Side-chain changes in a minibinder against a YbhB/YbcL family protein

The target was a YbhB/YbcL family Raf kinase inhibitor-like protein, or possibly one domain of it, with this sequence: MEISSPSFKEGENIPTKHTCDGENISPALEIGALPEGVLSLALIADDPDAPAGTWTHWLMWDIPPLNGIPEGAAPGILGRNDFNQTNYGGPCPPLGTHRYFFRMYALNCTLNLPEGSTKDELLEAMRNHVLASGELMGVYSR

The binder began as this 67-residue design: GMTSKEIREEIERKKSIRRELKELLREFISASPENVKKFPNYHIYLVKEIRLLKEQIEALKIELRAR

Predicted structure:
Amino acid sequence: MEISSPSFKEGENIPTKHTCDGENISPALEIGALPEGVLSLALIADDPDAPAGTWTHWLMWDIPPLNGIPEGAAPGILGRNDFNQTNYGGPCPPLGTHRYFFRMYALNCTLNLPEGSTKDELLEAMRNHVLASGELMGVYSR
Amino acid sequence: GMTSKEIREEIERKKSIRRELKELLREFISASPENVKKFPNYHIYLVKEIRLLKEQIEALKIELRAR
Repeated sequence: MEISSPSFKEGENIPTKHTCDGENISPALEIGALPEGVLSLALIADDPDAPAGTWTHWLMWDIPPLNGIPEGAAPGILGRNDFNQTNYGGPCPPLGTHRYFFRMYALNCTLNLPEGSTKDELLEAMRNHVLASGELMGVYSR
Repeated sequence: GMTSKEIREEIERKKSIRRELKELLREFISASPENVKKFPNYHIYLVKEIRLLKEQIEALKIELRAR
């Protein structure tokens, strides 16, 4: 499953617009061909390079299995990121250049998770339901 | 697992990073008293990272003493 964005290519700088130095608005994501049986999409965006370990920036599930997510849109149920918020939190690295991974999961079900659920709760709920996945990686430094 | 030497080295690495983050936080606050309201996610990030690193350093010190 291919994941891309009109805002940046794999390995490119994430535009300031999508970061804490700008509007902090989520980037548009485009999703390639989905396999048969996909009933919903889930999204996990995180930064493995944060000083104290992986920092979760964006969680969403029960996304309709369409070919993308528009900029600034939240077509699914939002989870709690490591800013302790139920929204998109953009790149905000205090030191150095960090990698930001936007991962999409094509699921054979909708999940019965309440808004504000954590990444670990989302991962557990997705177990044995993932038909395909893909990722897009961008970088950012301040 | 880590050797006692590796644990001591990891403690010093985390202390060094934590010191840098504390300086960034001081600079952020001293630059403007309104920065916390204007840039809340950067503030949250610095505060939480400083706290988590302290917790991780203390856990490593406990492990070192148990050897």

The site on the target consisted mostly of loops, including Ala50 to Gly53, Asp82 to Gln85 and Cys92 to Leu95. Trp55 lay on a strand, and Cys20, Asp21 and Arg142 in other loops. The binder's first helix set Ile17, Glu20, Leu21 and Leu24 against target Pro51, Pro94 and Leu95. Its second helix, from Asn41 to Gln56, covered the rest of the interface.

All structures and binding changes here came from a prediction model's assessment of each variant, and none was measured. Each step was compared with the reference, the best design up to that point. Substitutions always refer to the binder.

Step 1, Asn41Val + Gln56Met, was computed to be strongly unfavorable, and the model could not place the binder reliably. On the second helix, Asn41 had hydrogen bonded to target Gln85, and Gln56 to the backbone of target Ala52. Neither valine nor methionine can donate a side-chain hydrogen bond, so the loss of either anchor may have mattered. The starting design remained the reference.

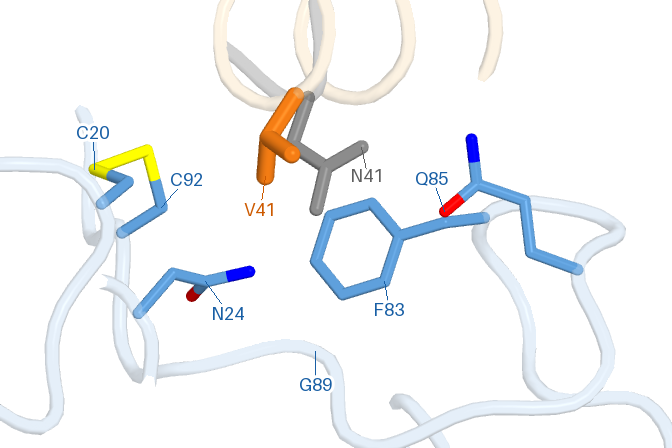
Asn41Val is shown near target Phe83 and Gln85, with the old side chain gray, the new one orange and target residues blue. Dashes in these pictures mark polar contacts in a single prediction; the text goes by what most predictions agree on, which may be fewer bonds.

Step 2, Leu24Gln + Tyr42Phe + Ala59Ser, was computed to be favorable. Gln24 gave up leucine's contact with target Leu95 but stayed against Pro94 and hydrogen bonded to its backbone. Phe42 kept the ring's contacts with target Cys92, Pro94 and Arg142, while losing the hydrogen bond to Arg142. Position 59 had no lasting contact before or after. An amide suits an exposed backbone carbonyl, making Gln24 a plausible contributor, though it was not tested alone. All three substitutions entered the reference.

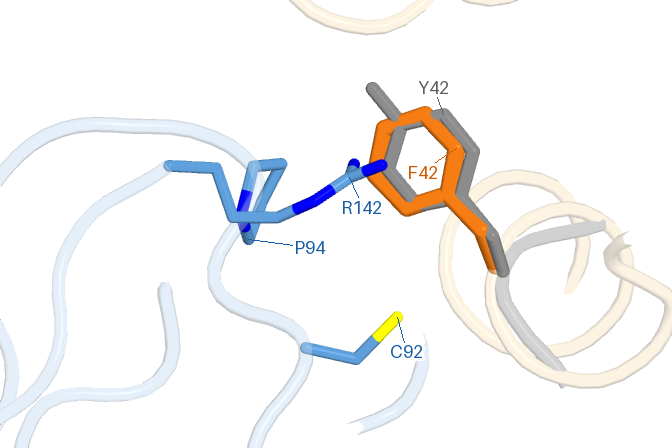
Tyr42Phe is shown with target Cys92, Pro94 and Arg142.

For step 3, Tyr45Phe + Lys48Glu + Leu52Met, the computed effect was very unfavorable. Lys48 had formed a salt bridge with target Asp82 and a hydrogen bond to its backbone. Glu48 lost both and retained only the contact with target Trp55, probably a poor exchange near an acid. Phe45 traded target Cys92 and Pro93 for Pro51 and Phe83, while Met52 added a contact with Trp55. The reference was unchanged.

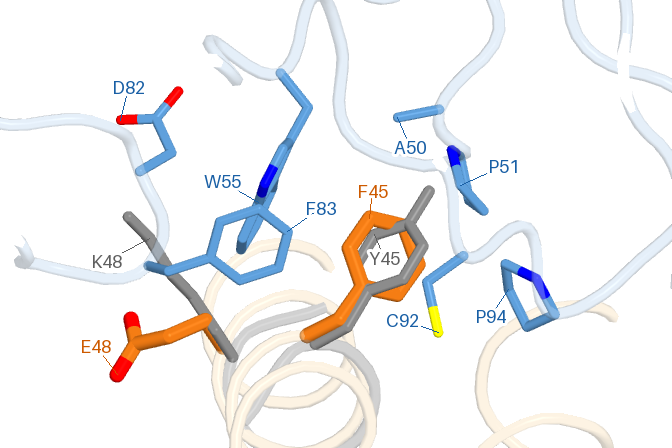
Tyr45Phe and Lys48Glu are shown with target residues including Trp55, Asp82 and Pro94.

Step 4 combined Ser16Glu + Phe42Tyr and was computed to be highly unfavorable, yielding no dependable complex. Ser16, on the first helix, had made no regular contact, and tyrosine at 42 had been accommodated in the starting design. The contacts did not explain this result, and the pair was dropped.

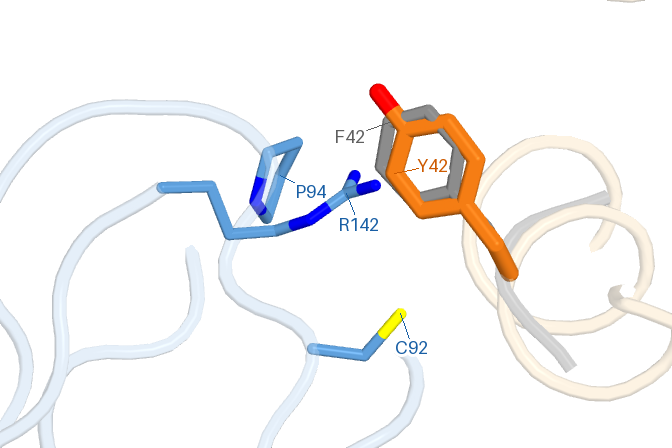
Phe42Tyr is shown beside target Cys92, Pro94 and Arg142.

Lys14Met + Ile17Lys + Phe39Lys, in step 5, was computed to be markedly unfavorable. Ile17 had rested on target Pro51, Lys14 had grazed it, and Phe39, in the binder's loop, had brushed target Cys20. None of the replacements held a contact. The binder shifted, separating Tyr45 from target Cys92 and costing Gln56 its packing against target Ala52. A charged lysine may be a poor substitute for isoleucine against a proline ring. None was kept.

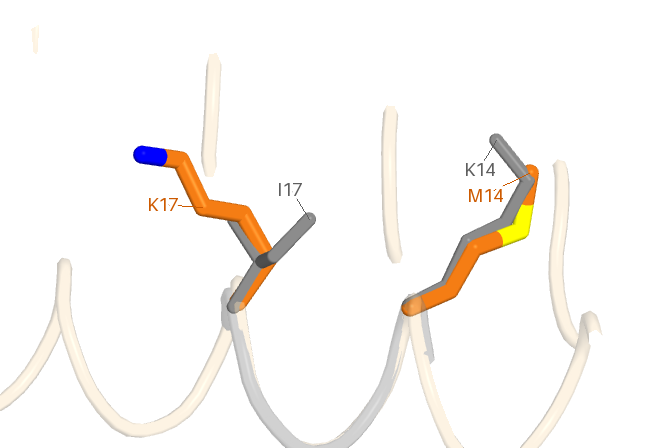
Ile17Lys and Lys14Met are shown with the old binder laid onto the new pose and no target residue near enough to draw.

In step 6, Lys14Ala + Ile44Leu + Leu53Tyr was computed to be strongly unfavorable, with the binder's position left uncertain. Lys14 had been peripheral, but Ile44 had leaned on target Phe83 and Leu53 on target Pro51 and Ala52. Tyrosine may have been too bulky for that loop, or leucine's different branching may have fitted Phe83 poorly. The reference stood.

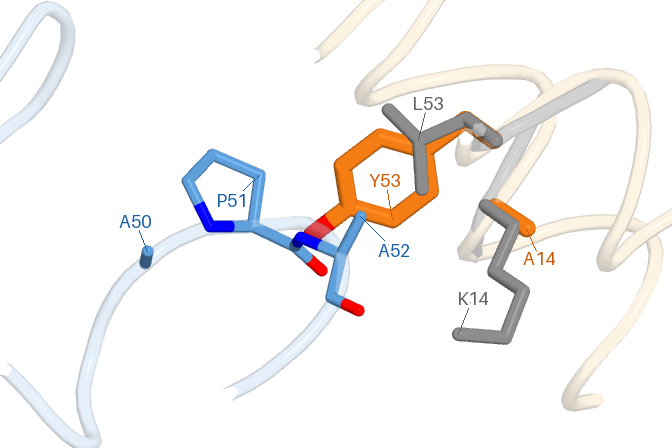
Leu53Tyr and Lys14Ala are shown near target Ala50, Pro51 and Ala52, with the variant laid onto the earlier pose.

Step 7 introduced Leu21Glu + Tyr45Phe + Leu52Gln, which was computed to be very unfavorable and gave no trustworthy arrangement. In the reference, Leu21 lay among target Pro51, Pro94 and Leu95, and Leu52 against target Ala52. These nonpolar partners offer little to compensate for stripping water from a carboxylate or amide. The central Tyr45 also lost its hydroxyl, so the cause could not be narrowed down. The variant was discarded.

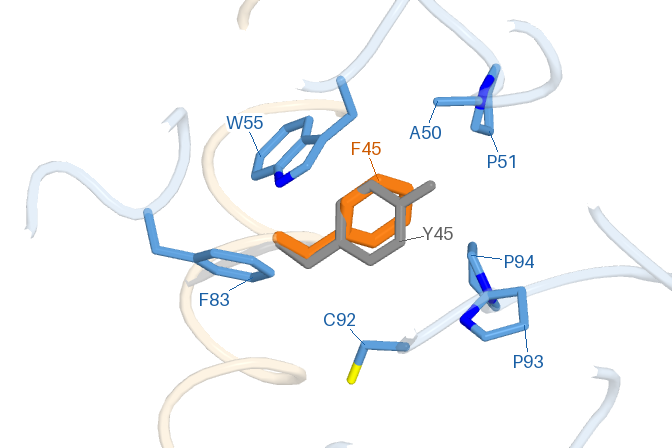
Tyr45Phe is shown among target Ala50, Trp55 and Cys92 to Pro94, with the variant laid onto the earlier pose.

The computed outcome of step 8, Phe42Tyr + Lys61Arg, was heavily unfavorable, and no reliable complex emerged. Phe42 had sat against target Cys92, Pro94 and Arg142, whereas Lys61 had no persistent partner. Both changes were chemically mild, and the contacts offered no clear reason. Neither was adopted.

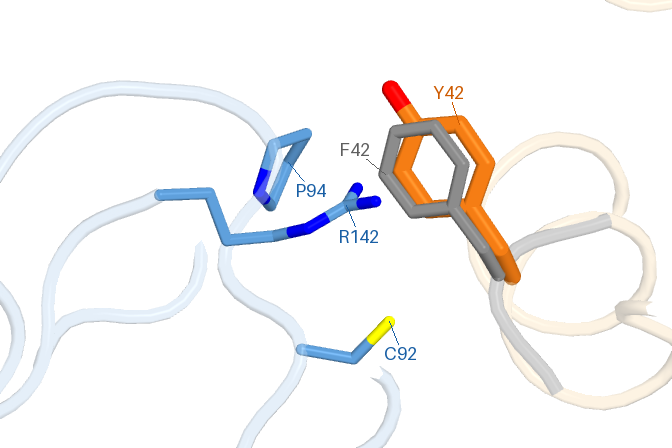
Phe42Tyr is drawn with target Cys92, Pro94 and Arg142.

Step 9, Glu20Ser + Phe39Tyr + Leu46Glu, was computed to be strongly unfavorable, leaving the docking unresolved. Glu20 had lain against target Leu95, probably through the carbon part of its side chain, which serine largely lacks. Phe39 and Leu46 had only skimmed target Cys20 and Pro94, respectively, but a charge at 46 could have disturbed the nonpolar surroundings. The reference was retained.

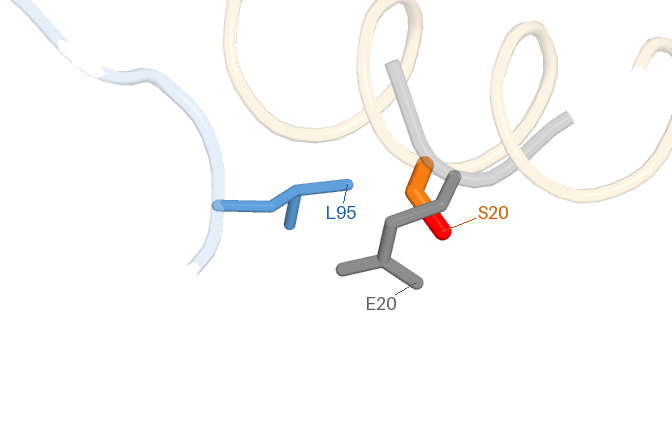
Glu20Ser is shown next to target Leu95.

Step 10 made Leu21Ile + Leu46Phe + Leu53Ile and was computed to be unfavorable by a wide margin. Ile21 no longer reached target Leu95, Ile53 lost target Pro51, and Phe46 only grazed target Cys92 and Arg142. Phe42 moved from target Pro94 and Arg142 to Cys20 and Asn24, while Asn41 switched its hydrogen bond from target Gln85 to Asn87. All three replacements were hydrophobic, which suggested that shape mattered too. They were not carried forward.

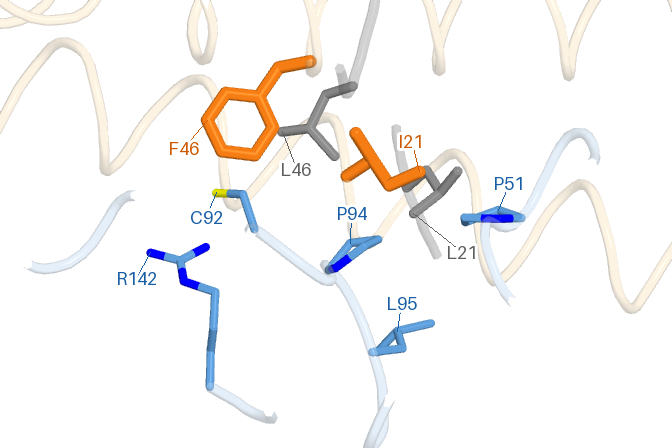
Leu21Ile and Leu46Phe are shown with target Pro51, Cys92, Pro94, Leu95 and Arg142.

Ile17Leu + Tyr45Phe + Leu52Val, tried in step 11, was computed to be very unfavorable. Leu17 made only glancing contact with target Pro51 and Leu95, and Phe45 again lost target Cys92 and Pro93. Val52 still met target Ala52, but Leu21 lost target Leu95 and Glu49 lost target Pro51. Small changes in shape appeared to loosen packing on both helices, and the reference stayed in place.

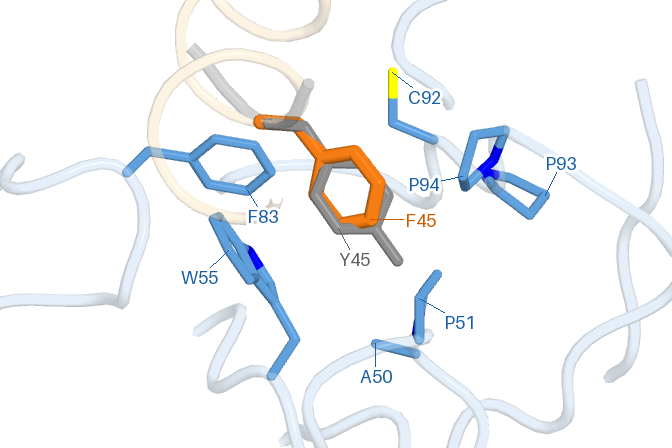
Tyr45Phe is shown with target residues including Pro51, Trp55, Cys92 and Pro93.

Step 12, Lys14Thr + Lys48Arg + Leu53Ile, had a strongly unfavorable computed effect and no credible placement. Arginine preserved the charge at 48, but its broad, flat tip may not have reproduced lysine's fit between target Trp55 and Asp82. Ile53 had already lost target Pro51 in step 10, and the marginal Lys14 contact was also changed. The set was rejected.

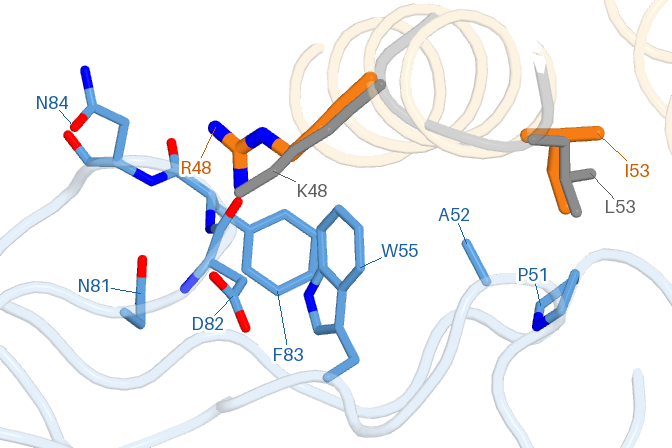
Lys48Arg and Leu53Ile are shown near target Pro51, Ala52, Trp55 and Asp82, with the variant laid onto the earlier pose.

In step 13, Glu20Gln + Phe42Tyr was computed to be highly unfavorable, and the complex was poorly defined. Glutamine is long enough to match Glu20's contact with target Leu95, and tyrosine keeps the ring that had met target Pro94. The lost charge or added hydroxyl might have mattered, but the contacts did not show how. The reference did not change.

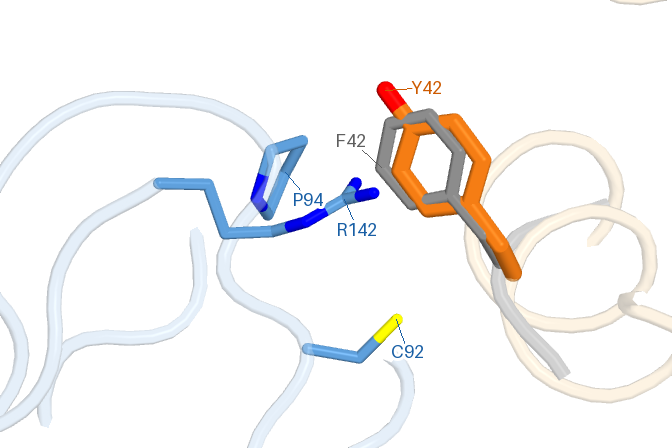
Phe42Tyr appears alongside target Cys92, Pro94 and Arg142.

Step 14 brought Glu20Asp + Gln24Arg + Leu53Gln, computed to be very unfavorable and without a dependable binding position. Aspartate offered less reach toward target Leu95, arginine replaced the amide bonded to the backbone of target Pro94, and glutamine put a polar group where leucine had covered target Pro51 and Ala52. Any of these could have contributed, and none was kept.

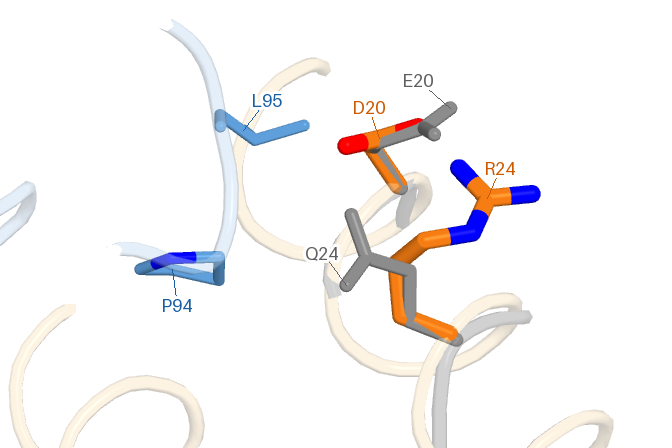
Gln24Arg and Glu20Asp are shown near target Pro94 and Leu95, with the variant laid onto the earlier pose.

With Tyr45Asp + Leu46Ile + Gln56Tyr, step 15 was computed to be severely unfavorable, and the model could not settle on a complex. Tyr45 had spanned target Ala50, Trp55, Cys92, Pro93 and Pro94, a largely nonpolar surface that a short, charged aspartate is ill suited to fill. The Gln56 amide bonded to target Ala52 was also removed, while Leu46 had contributed little contact. The variant was set aside.

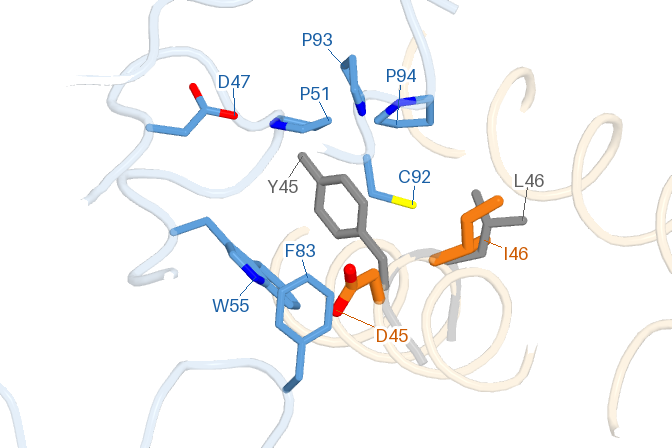
Tyr45Asp and Leu46Ile are shown near target Asp47, Trp55 and Pro94, with the variant laid onto the earlier pose.

Step 16, Phe39Lys + Phe42Tyr, was computed to be favorable. Where phenylalanine had only brushed target Cys20, Lys39 formed a salt bridge with target Asp21, despite lying near the positive Arg142. Tyr42 kept the contacts with target Cys92, Pro94 and Arg142 without regaining its original hydrogen bond. The salt bridge was a plausible source of the gain, but context evidently mattered: Lys39 had found no partner in step 5, and Tyr42 had accompanied losses in steps 4, 8 and 13. Both entered the reference.

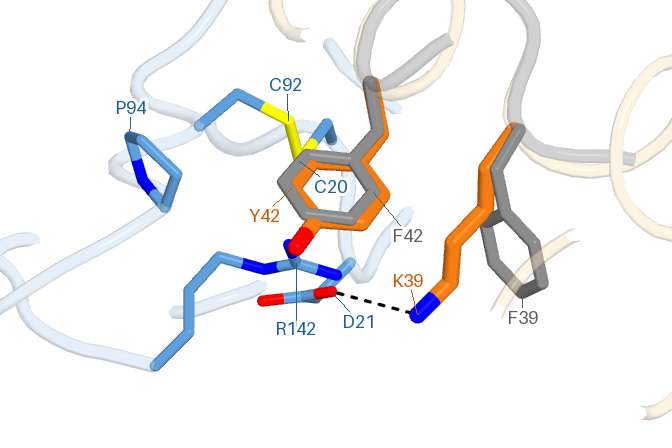
Phe42Tyr and Phe39Lys are shown with target Cys20, Asp21, Cys92, Pro94 and Arg142.

Step 17, Ile17Leu + Lys39Pro + Glu49Asp, was computed to be strongly unfavorable, with no reliable placement. Proline could not preserve the salt bridge to target Asp21 and would have constrained the loop. Glu49 had touched target Pro51, Ala52 and Trp55 and hydrogen bonded to the Ala52 backbone, perhaps beyond aspartate's reach. Ile17's fit against target Pro51 was altered as well. The reference held.

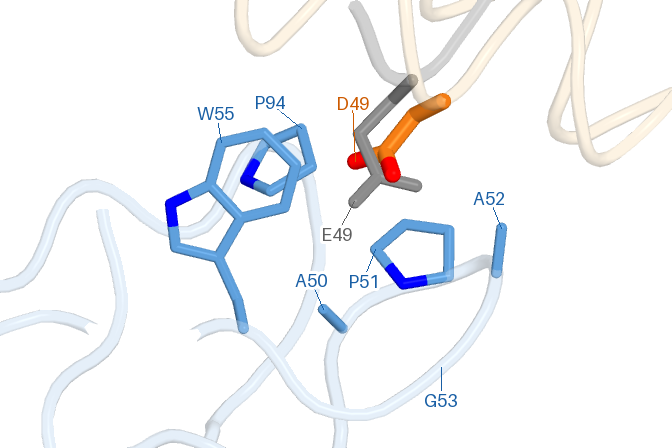
Glu49Asp is shown near target Ala50 to Gly53, Trp55 and Pro94.

Tyr42Ile + Tyr45Asn + Gln56Glu, in step 18, was computed to be very unfavorable and left the complex uncertain. It removed both rings that had met target Cys92 and Pro94, probably sacrificing much of the central packing. Glutamate also lacks the amide hydrogens with which Gln56 could bond to the backbone of target Ala52. These substitutions were dropped.

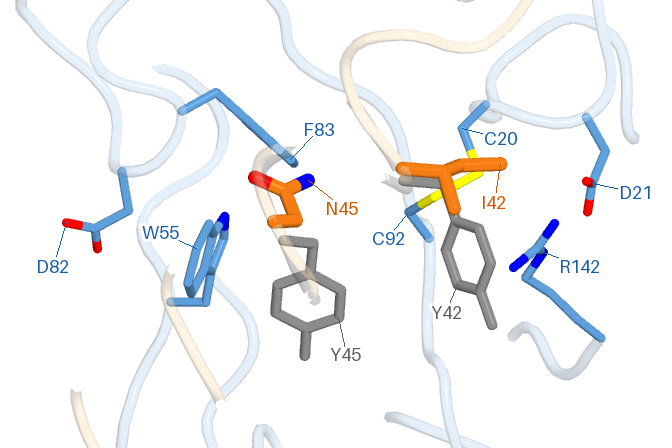
Tyr45Asn and Tyr42Ile are shown near target Trp55, Phe83, Cys92 and Arg142, with the variant laid onto the earlier pose.

Step 19, Glu20Thr + Lys48Asn + Glu49Asp, was computed to be unfavorable. Thr20 still met target Leu95, but Asn48 lost both bonds to target Asp82, and Asp49 retained only target Pro51. Tyr45 gained a hydrogen bond to target Asp47 and a contact with Pro51 while leaving Pro93. Ile17 and Gln24 lost their packing against target Pro51 and Pro94, respectively. The gains apparently did not offset the losses, and the variant was not adopted.

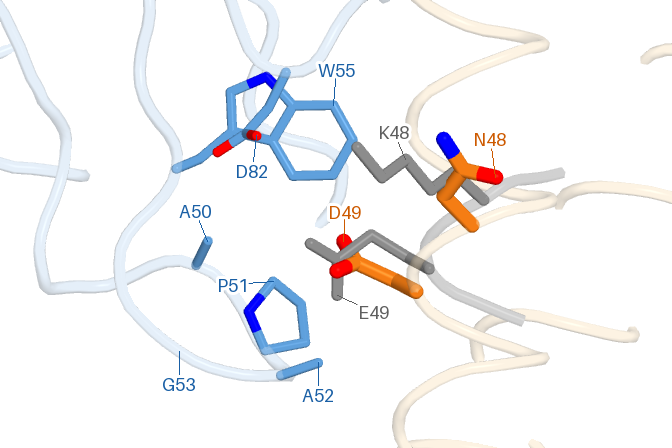
Glu49Asp and Lys48Asn are shown with target Pro51, Ala52, Trp55 and Asp82.

The best design overall was the reference from step 16: GMTSKEIREEIERKKSIRRELKEQLREFISASPENVKKKPNYHIYLVKEIRLLKEQIESLKIELRAR

It differed from the start by Leu24Gln + Phe39Lys + Ala59Ser, position 42 having returned to tyrosine. Its predicted binding was far better than the start's, and its interface was modelled with confidence.

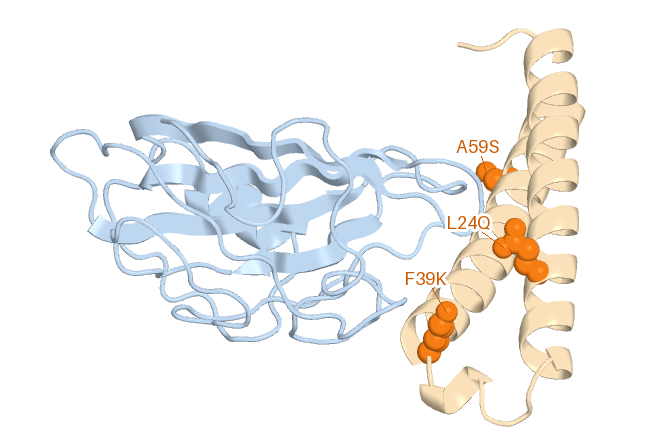
The final complex is shown with the target pale blue, the binder pale orange and side chains that differ from the start as orange spheres.

The predictions favored an aromatic center, with tyrosine at binder position 45 against target Trp55 and Cys92 to Pro94, and tyrosine or phenylalanine at 42, depending on context. Around it they favored aliphatic side chains of particular shapes: Ile17 and Leu21 against target Pro51, Ile44 against target Phe83, and Leu52 and Leu53 against target Ala52. The preferred polar partners were Lys39 for target Asp21, Lys48 for target Asp82, Asn41 for target Gln85, Gln24 for the target Pro94 backbone, and Glu49 and Gln56 for the target Ala52 backbone, with Glu20 lying along target Leu95.

Because substitutions always came in groups, these preferences were inferences. The predictions argued against placing charges on the proline-rich surfaces, replacing Tyr45, shortening or reversing the charge of Lys48, shortening Glu49, and treating leucine and isoleucine as interchangeable.